Mutations in a nanobody designed against a Synechococcus DUF3764 protein

The starting design was a 112-residue nanobody, modelled with its CDR loops and part of its framework against a DUF3764 domain-containing protein from an unclassified Synechococcus. Nobody measured binding here: all structures and effects were computed predictions.

Target sequence: MSVLVMTVTTVITLKINVPFSEWVKSFDSDLGAQRHAEFGIKPLYRGVSKADRSKIVVIHQAPEGAADAFIQKYGEWISSHGVDLSTAEVGEWLEE

Starting nanobody: EVQLVESGGGLVQAGGSLRLSCVASGIDYSEVLMAWYRQPPGNERDWVATIVDDETFYADSVKGRFTVSRDNAKNTLYLQMNSLEPEDTATYYCWDILRDIWGQGTLVTVSS

In silico complex, binder last:
């Protein structure tokens, strides 16, 4: 039995100061896809809160710690597309 | 202390092949998230490829020409580079992303 890398489901909530449709253009962009791939991150879901249109959720399948490393490297790029990183909450979940 | 040492660089003609190695030391377990980067002369480092466990990811510029592989028993990451082009000329680095540790680099020069 081979030892596999710890893959987690990462749930990130954060606030944006642009419409969701504008933020999605950056998230779905080719550059965004490459930057996620650079960190082994597979986006699973992106959504906006029905109750608060400035609050979004992003769900990844990713190596443990990869989402934090991604934010550390690309925080300025993320912020440039309307994200308030001070509001980010990151959780890692196991699929068992 | 974890250290990464790249090797296998050299001078090669366009269309040729090279295999780079990145040997890790000071690690008891798992290069969970490893990457290859390259820095062309006078430019910033560019992402080349990433491996996590057995899954690999490639920059568009190298897809189909470069292959990352790993030998965990030897704590070694490989980059097989085929169909090399002059634009591939760069110093190649391996990176342990989560530990934020870089190797010293190995120079690849592709002549036309």
């Amino acid at each position: 039995m081979s030892v596999l890398v710890m893959t987690v489901t990462t749930v990130i909530t954060l606030k944006i100061n642009v419409p969701f449709s504008e933020w999605v253009k950056s998230f779905d962009s080719d550059l965004g896809a490459q930057r996620h791939a650079e960190f082994g991150i597979k986006p699973l879901y992106r959504g906006v809160s029905k109750a608060d249109r400035s609050k979004i959720v992003v769900i990844h399948q990713a190596p443990e710690g990869a989402a934090d490393a991604f934010i550390q490297k690309y925080g300025e790029w993320i912020s440039s597309h309307g994200v308030d990183l001070s509001t980010a909450e990151v959780g890692e979940w196991l699929e068992e | 202390e974890v250290q990464l040492v790249e090797s296998g660089g050299g001078l090669v003609q366009a269309g040729g092949s090279l295999r780079l190695s990145c040997v890790a030391s000071g690690i008891d377990y798992s290069e969970v998230l490893m990457a290859w980067y390259r820095q062309p002369p006078g430019n910033e480092r560019d992402w080349v490829a990433t491996i996590v466990d057995d899954e690999t990811f490639y920059a568009d510029s190298v897809k189909g020409r470069f292959t990352v592989s790993r030998d965990n028993a030897k704590n070694t990451l490989y980059l097989q580079m085929n169909s090399l082009e002059p634009e591939d000329t760069a110093t190649y680095y391996c990176w342990d992303i989560l530990r934020d540790i870089w190797g010293q680099g190995t120079l690849v020069t592709v002549s036309s």

Numbering is sequential along each chain, and residues are the nanobody's unless marked as the target's. Tyr37, Trp47 and Thr50 gathered around target Glu38, while Trp95 and Ile97 lay against target Phe39. Leu33 and Val52 met target Pro63, and Glu55 formed a salt bridge with target Lys42. Each variant was made from, and compared with, the best design so far, called the reference.

The first variant, p.Tyr29Phe/p.Asp53Tyr, changed a CDR1 tyrosine with no steady contact and a CDR2 aspartate that grazed target Val5. It was predicted to be harmless, leaving the reference unchanged. Phe29 made a backbone-to-backbone hydrogen bond with target Val3 and Tyr53 bonded to the backbone of target Val5, without a net gain.

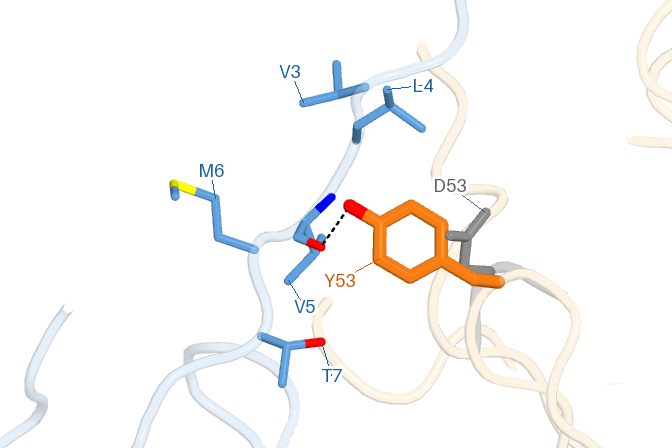
Position 53 in p.Asp53Tyr near target Val3 to Thr7, with the old side chain gray, the new one orange and the target blue. In every panel, a dashed line is a polar contact in that particular model; some don't hold up in repeat predictions, and the text doesn't count them.

In p.Asp53Ala/p.Leu98Met, the same aspartate was replaced along with a CDR3 leucine resting on target Gly65. The prediction was again neutral, and neither mutation was kept. Ala53 made no lasting contact, while Met98 still covered target Gly65, suggesting that another flexible, nonpolar side chain could serve there.

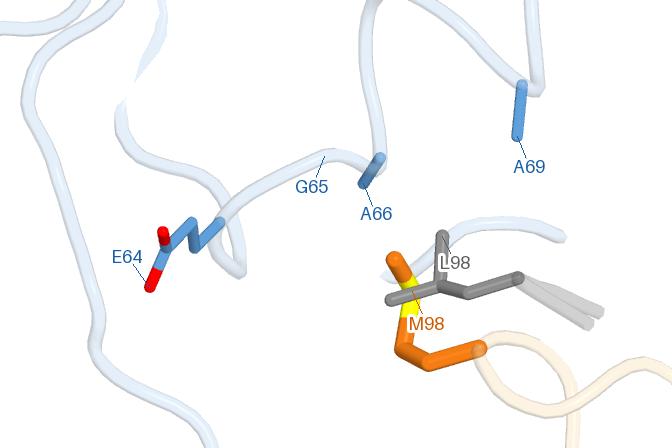
The p.Leu98Met mutation beside target Glu64, Gly65, Ala66 and Ala69.

The pair p.Ile97Arg/p.Leu98Phe altered the CDR3 residues touching target Phe39 and Gly65, respectively. It was predicted to be very harmful, and no reliable binding arrangement emerged. A long, charged arginine probably suited the aromatic patch poorly, though the phenylalanine may have contributed.

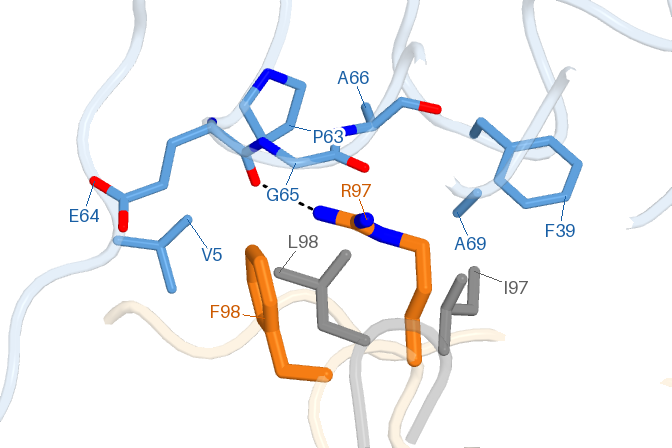
The p.Ile97Arg/p.Leu98Phe pair with target Phe39 and Pro63 to Ala66.

Val32 in CDR1 touched target Val5, and Phe57 in CDR2 lay over target Ala37 and Gly40. Replacing them in p.Val32Gly/p.Phe57Leu was predicted to be helpful, and this became the reference. Gly32 only brushed target Val3 and Val5, Leu57 kept target Ala37, and Trp95 gained contact with target Lys73. Less bulk may have let the nanobody settle better, but neither mutation was tested alone.

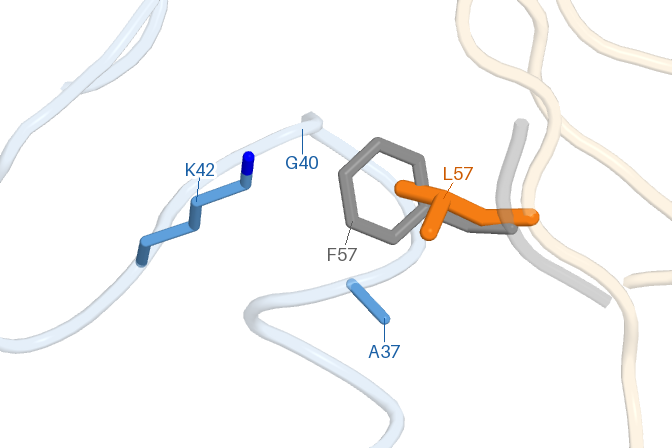
The p.Phe57Leu mutation near target Ala37, Gly40 and Lys42.

The single mutation p.Leu33Tyr replaced a CDR1 leucine then in contact with target Phe39 and Pro63. The model predicted it to be helpful, and it was carried forward. Tyr33 kept those contacts, reached target Ala66 and hydrogen-bonded to the backbone of target Phe39. Its ring apparently filled a nonpolar site while its hydroxyl found a polar partner.

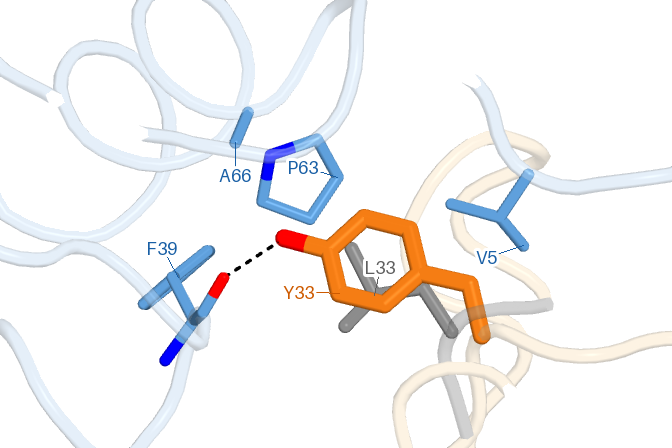
The p.Leu33Tyr mutation among target Val5, Phe39, Pro63 and Ala66.

With p.Ile97Val, the side chain against target Phe39 lost one carbon. The predicted effect was strongly harmful. Val97 still touched that ring, but Thr50 no longer nestled against target Glu38, Asp53 left target Val5 and Trp95 left target Lys73. Isoleucine's extra reach may have helped seat the whole interface.

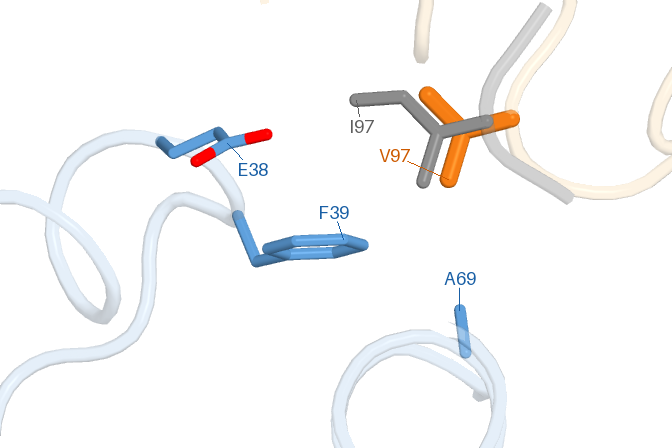
The p.Ile97Val mutation facing target Glu38, Phe39 and Ala69.

In p.Glu31Leu/p.Asp53Asn, two acidic residues were exchanged: Glu31 skimmed target Val3, and Asp53 lay against target Val5. This was predicted to be helpful and gave a new reference. Leu31 had no steady partner, whereas Asn53 contacted target Leu4 and hydrogen-bonded to the backbone of target Val5, a residue Tyr33 now also reached. Shedding charge beside this nonpolar stretch and adding an amide donor were plausible reasons, although the mutations were not separated.

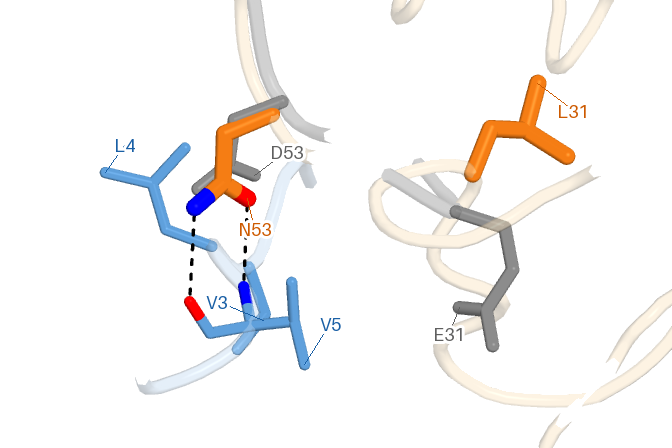
The p.Glu31Leu/p.Asp53Asn pair near target Val3, Leu4 and Val5.

The variant p.Ser30Gly/p.Thr50Ile removed hydroxyl groups from CDR1 and CDR2. Ser30 had touched target Val3 and Thr50 target Glu38, each hydrogen-bonding to its partner's backbone. The pair was predicted to be severely harmful, leaving the complex without a dependable model. Losing either polar anchor could have been responsible.

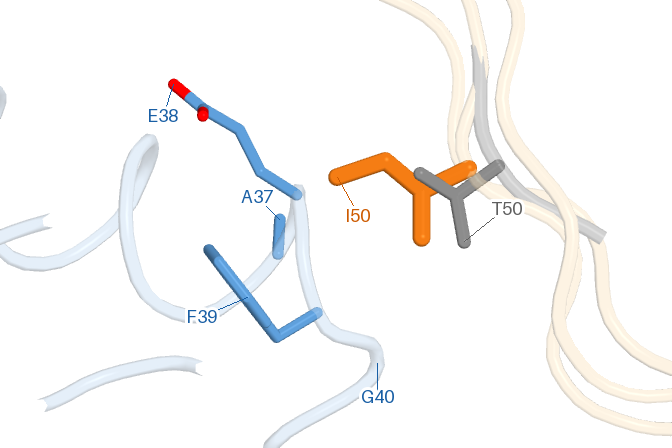
The p.Thr50Ile mutation, overlaid on the reference pose, with target Ala37 to Gly40.

Next, p.Tyr33Val/p.Leu98Ser shortened the tyrosine spanning target Val5, Phe39, Pro63 and Ala66 and the leucine on target Gly65. It was predicted to be very harmful. Val33 reached only target Val5 and Pro63 and lacked the hydrogen bond, while Ser98 had no stable contact. Both probably left nonpolar surface uncovered.

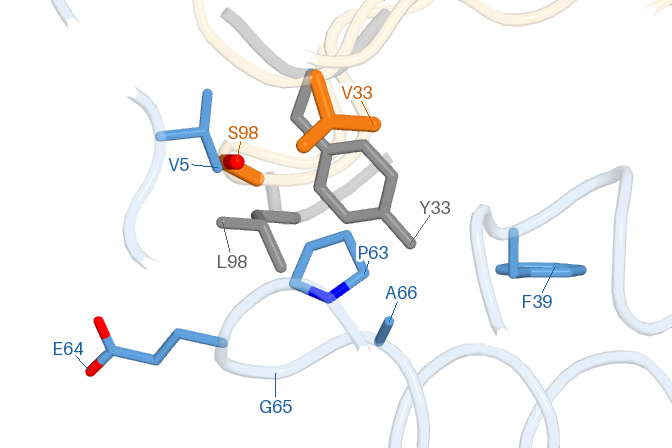
The p.Tyr33Val/p.Leu98Ser pair with target Val5, Phe39 and Pro63 to Ala66.

In p.Tyr29Val/p.Tyr33His, the noncontacting Tyr29 changed together with the tyrosine bonded to target Phe39. The prediction was harmful. Val29 stayed off the target, and His33 kept the backbone hydrogen bond but lay closely against only target Pro63. The bond alone seemed unable to replace the larger ring's coverage, though an effect of Val29 could not be excluded.

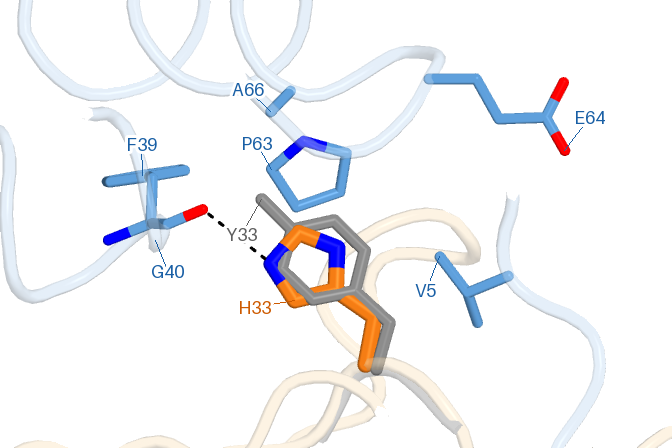
The p.Tyr33His mutation near target Val5, Phe39, Pro63 and Ala66.

The pair p.Tyr29Asn/p.Leu57Tyr changed Tyr29 again, plus a leucine by then only brushing target Ala37 and Gly40. It was predicted to be harmless but was not adopted. Asn29 found no partner, and Tyr57 sat more fully on both target residues. Lost packing of Tyr37 and Trp95 against target Lys73 may have offset this, although Tyr37 gained a hydrogen bond to it.

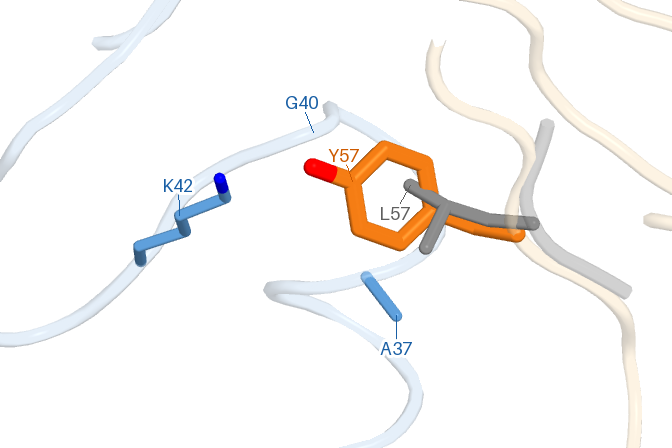
The p.Leu57Tyr mutation beside target Ala37, Gly40 and Lys42.

On its own, p.Tyr33Val removed the ring lying among target Val5, Phe39, Pro63 and Ala66. This was predicted to be strongly harmful. Valine again lost target Phe39, its hydrogen bond included, and target Ala66. Shrinking position 33 was thus enough to do large damage even with Leu98 intact.

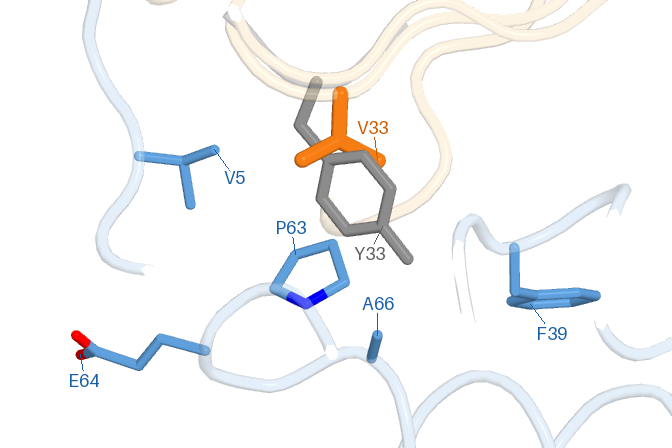
The p.Tyr33Val mutation among target Val5, Phe39, Pro63 and Ala66.

In p.Tyr33Arg/p.Asn53Arg, arginines replaced the residues hydrogen-bonded to the backbones of target Phe39 and Val5. The predicted harm was severe, with no trustworthy placement on the target. Long, charged side chains were probably hard to accommodate on these largely nonpolar surfaces.

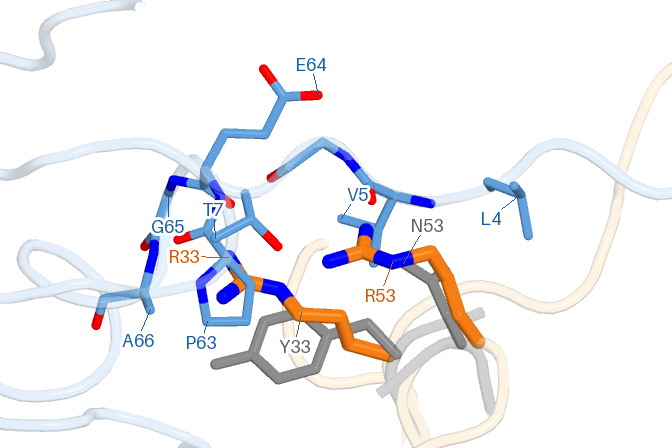
The p.Tyr33Arg/p.Asn53Arg pair, overlaid on the reference pose, with target Leu4 to Thr7 and Pro63 to Ala66.

The CDR2 variant p.Thr50Lys/p.Glu55Tyr replaced the threonine bonded to target Glu38 and the glutamate paired with target Lys42. It was predicted to be very harmful, and the binding mode became uncertain. Tyrosine could not form the salt bridge, and lysine, despite the nearby acid, was probably too long for threonine's place.

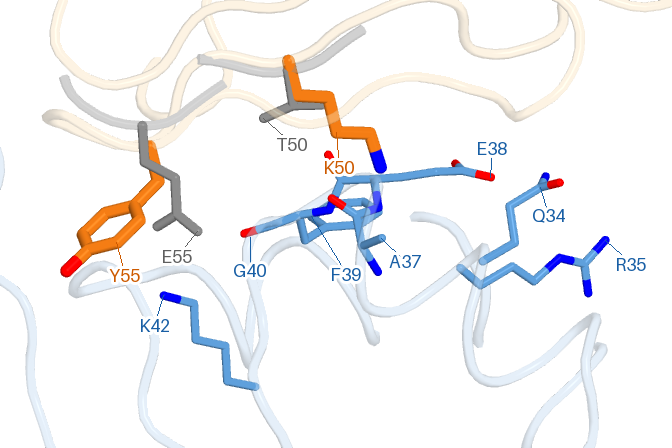
The p.Thr50Lys/p.Glu55Tyr pair, overlaid on the reference pose, with target Glu38, Gly40 and Lys42.

The mutation p.Thr50Asp changed only the residue held against target Glu38 and its backbone. It was predicted to be severely harmful, yielding no credible complex. Aspartate normally cannot donate a hydrogen bond as threonine does, and its charge probably repelled the target glutamate.

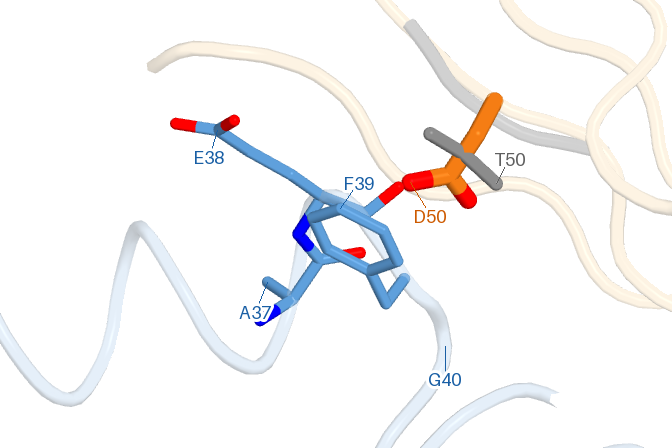
The p.Thr50Asp mutation, overlaid on the reference pose, with target Ala37 to Gly40.

In p.Thr50Phe/p.Leu98Asn, the residues contacting target Glu38 and Gly65 were both replaced. The model predicted a very harmful effect and could not place the nanobody reliably. Like the other replacements at position 50, phenylalanine lacked a small hydroxyl-bearing side chain, and the polar Asn98 may have added to the loss.

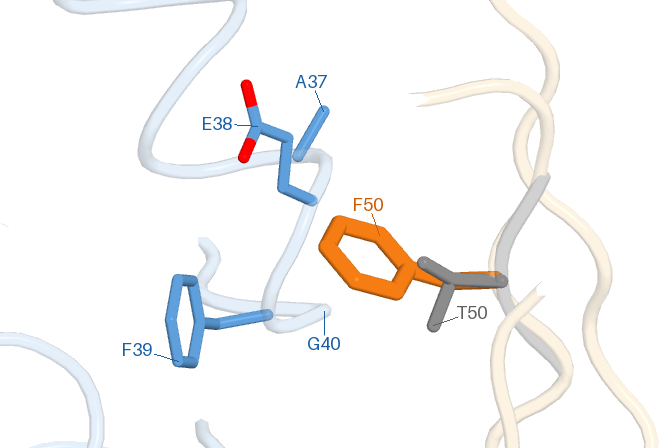
The p.Thr50Phe mutation, overlaid on the reference pose, with target Ala37 to Gly40.

The variant p.Ser30Asp/p.Leu98Phe exchanged the serine bonded to target Val3 and the leucine on target Gly65. It was predicted to be harmful. Asp30 touched target Leu4 without the hydrogen bond, and Phe98 merely grazed target Glu64. Either loss could have explained the decline.

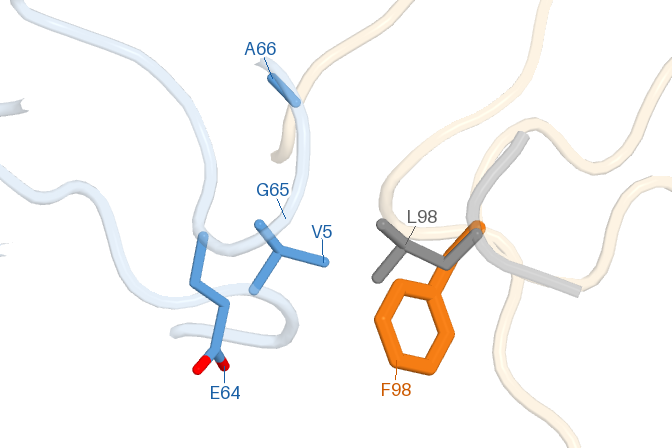
The p.Leu98Phe mutation near target Val5, Glu64, Gly65 and Ala66.

In p.Gly32Phe/p.Asn53Phe, rings replaced a glycine that skimmed target Val5 and the asparagine engaging target Leu4 and Val5. This was predicted to be strongly harmful. Both rings met target Val5, but the backbone hydrogen bond and the target Leu4 contact disappeared. Since Tyr53 had been tolerated earlier, crowding from the added Phe32 or the lost bond seemed likelier than size at position 53 alone.

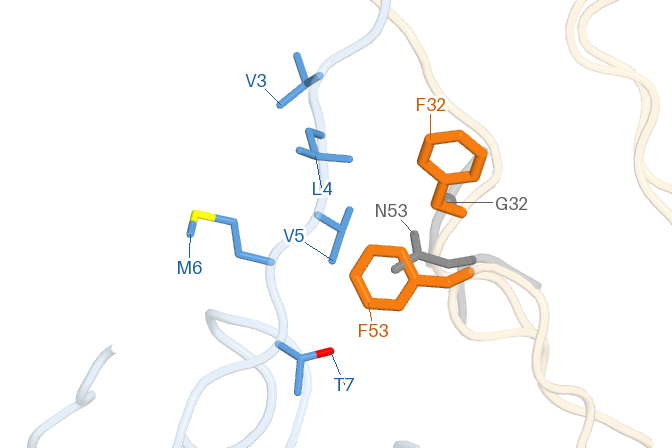
The p.Gly32Phe/p.Asn53Phe pair along target Val3 to Thr7.

The best design overall carried p.Glu31Leu/p.Val32Gly/p.Leu33Tyr/p.Asp53Asn/p.Phe57Leu. It was predicted to be far better than the start, with a confidently modelled interface that also included hydrogen bonds from Asn72 to target Ser2 and from Asp100 to target Gln72.

Final nanobody: EVQLVESGGGLVQAGGSLRLSCVASGIDYSLGYMAWYRQPPGNERDWVATIVNDETLYADSVKGRFTVSRDNAKNTLYLQMNSLEPEDTATYYCWDILRDIWGQGTLVTVSS

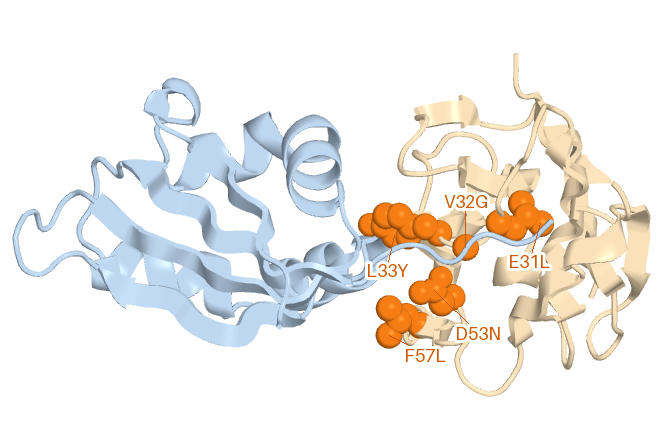
The final complex, with the target pale blue, the nanobody pale orange and side chains differing from the start as orange spheres.

For this target, the predictions favored nonpolar coverage combined with uncharged hydrogen bonds to its backbone. Single mutations gave the clearest support to tyrosine at 33, spanning target Phe39 and Pro63, threonine at 50 against target Glu38, and isoleucine at 97 on target Phe39. Paired mutations suggested serine at 30, a small residue at 32 and asparagine at 53 along target Val3 to Val5, with leucine or methionine at 98 over target Gly65. Positions 29 and 57 appeared more permissive. Tyr37, Trp47, Val52 and Trp95 made contacts but were never varied, and the Glu55 salt bridge was never tested alone. The predictions argued against shrinking 33 or 97, replacing Thr50, placing arginine on the nonpolar patches, and crowding target Val5 with rings at both 32 and 53.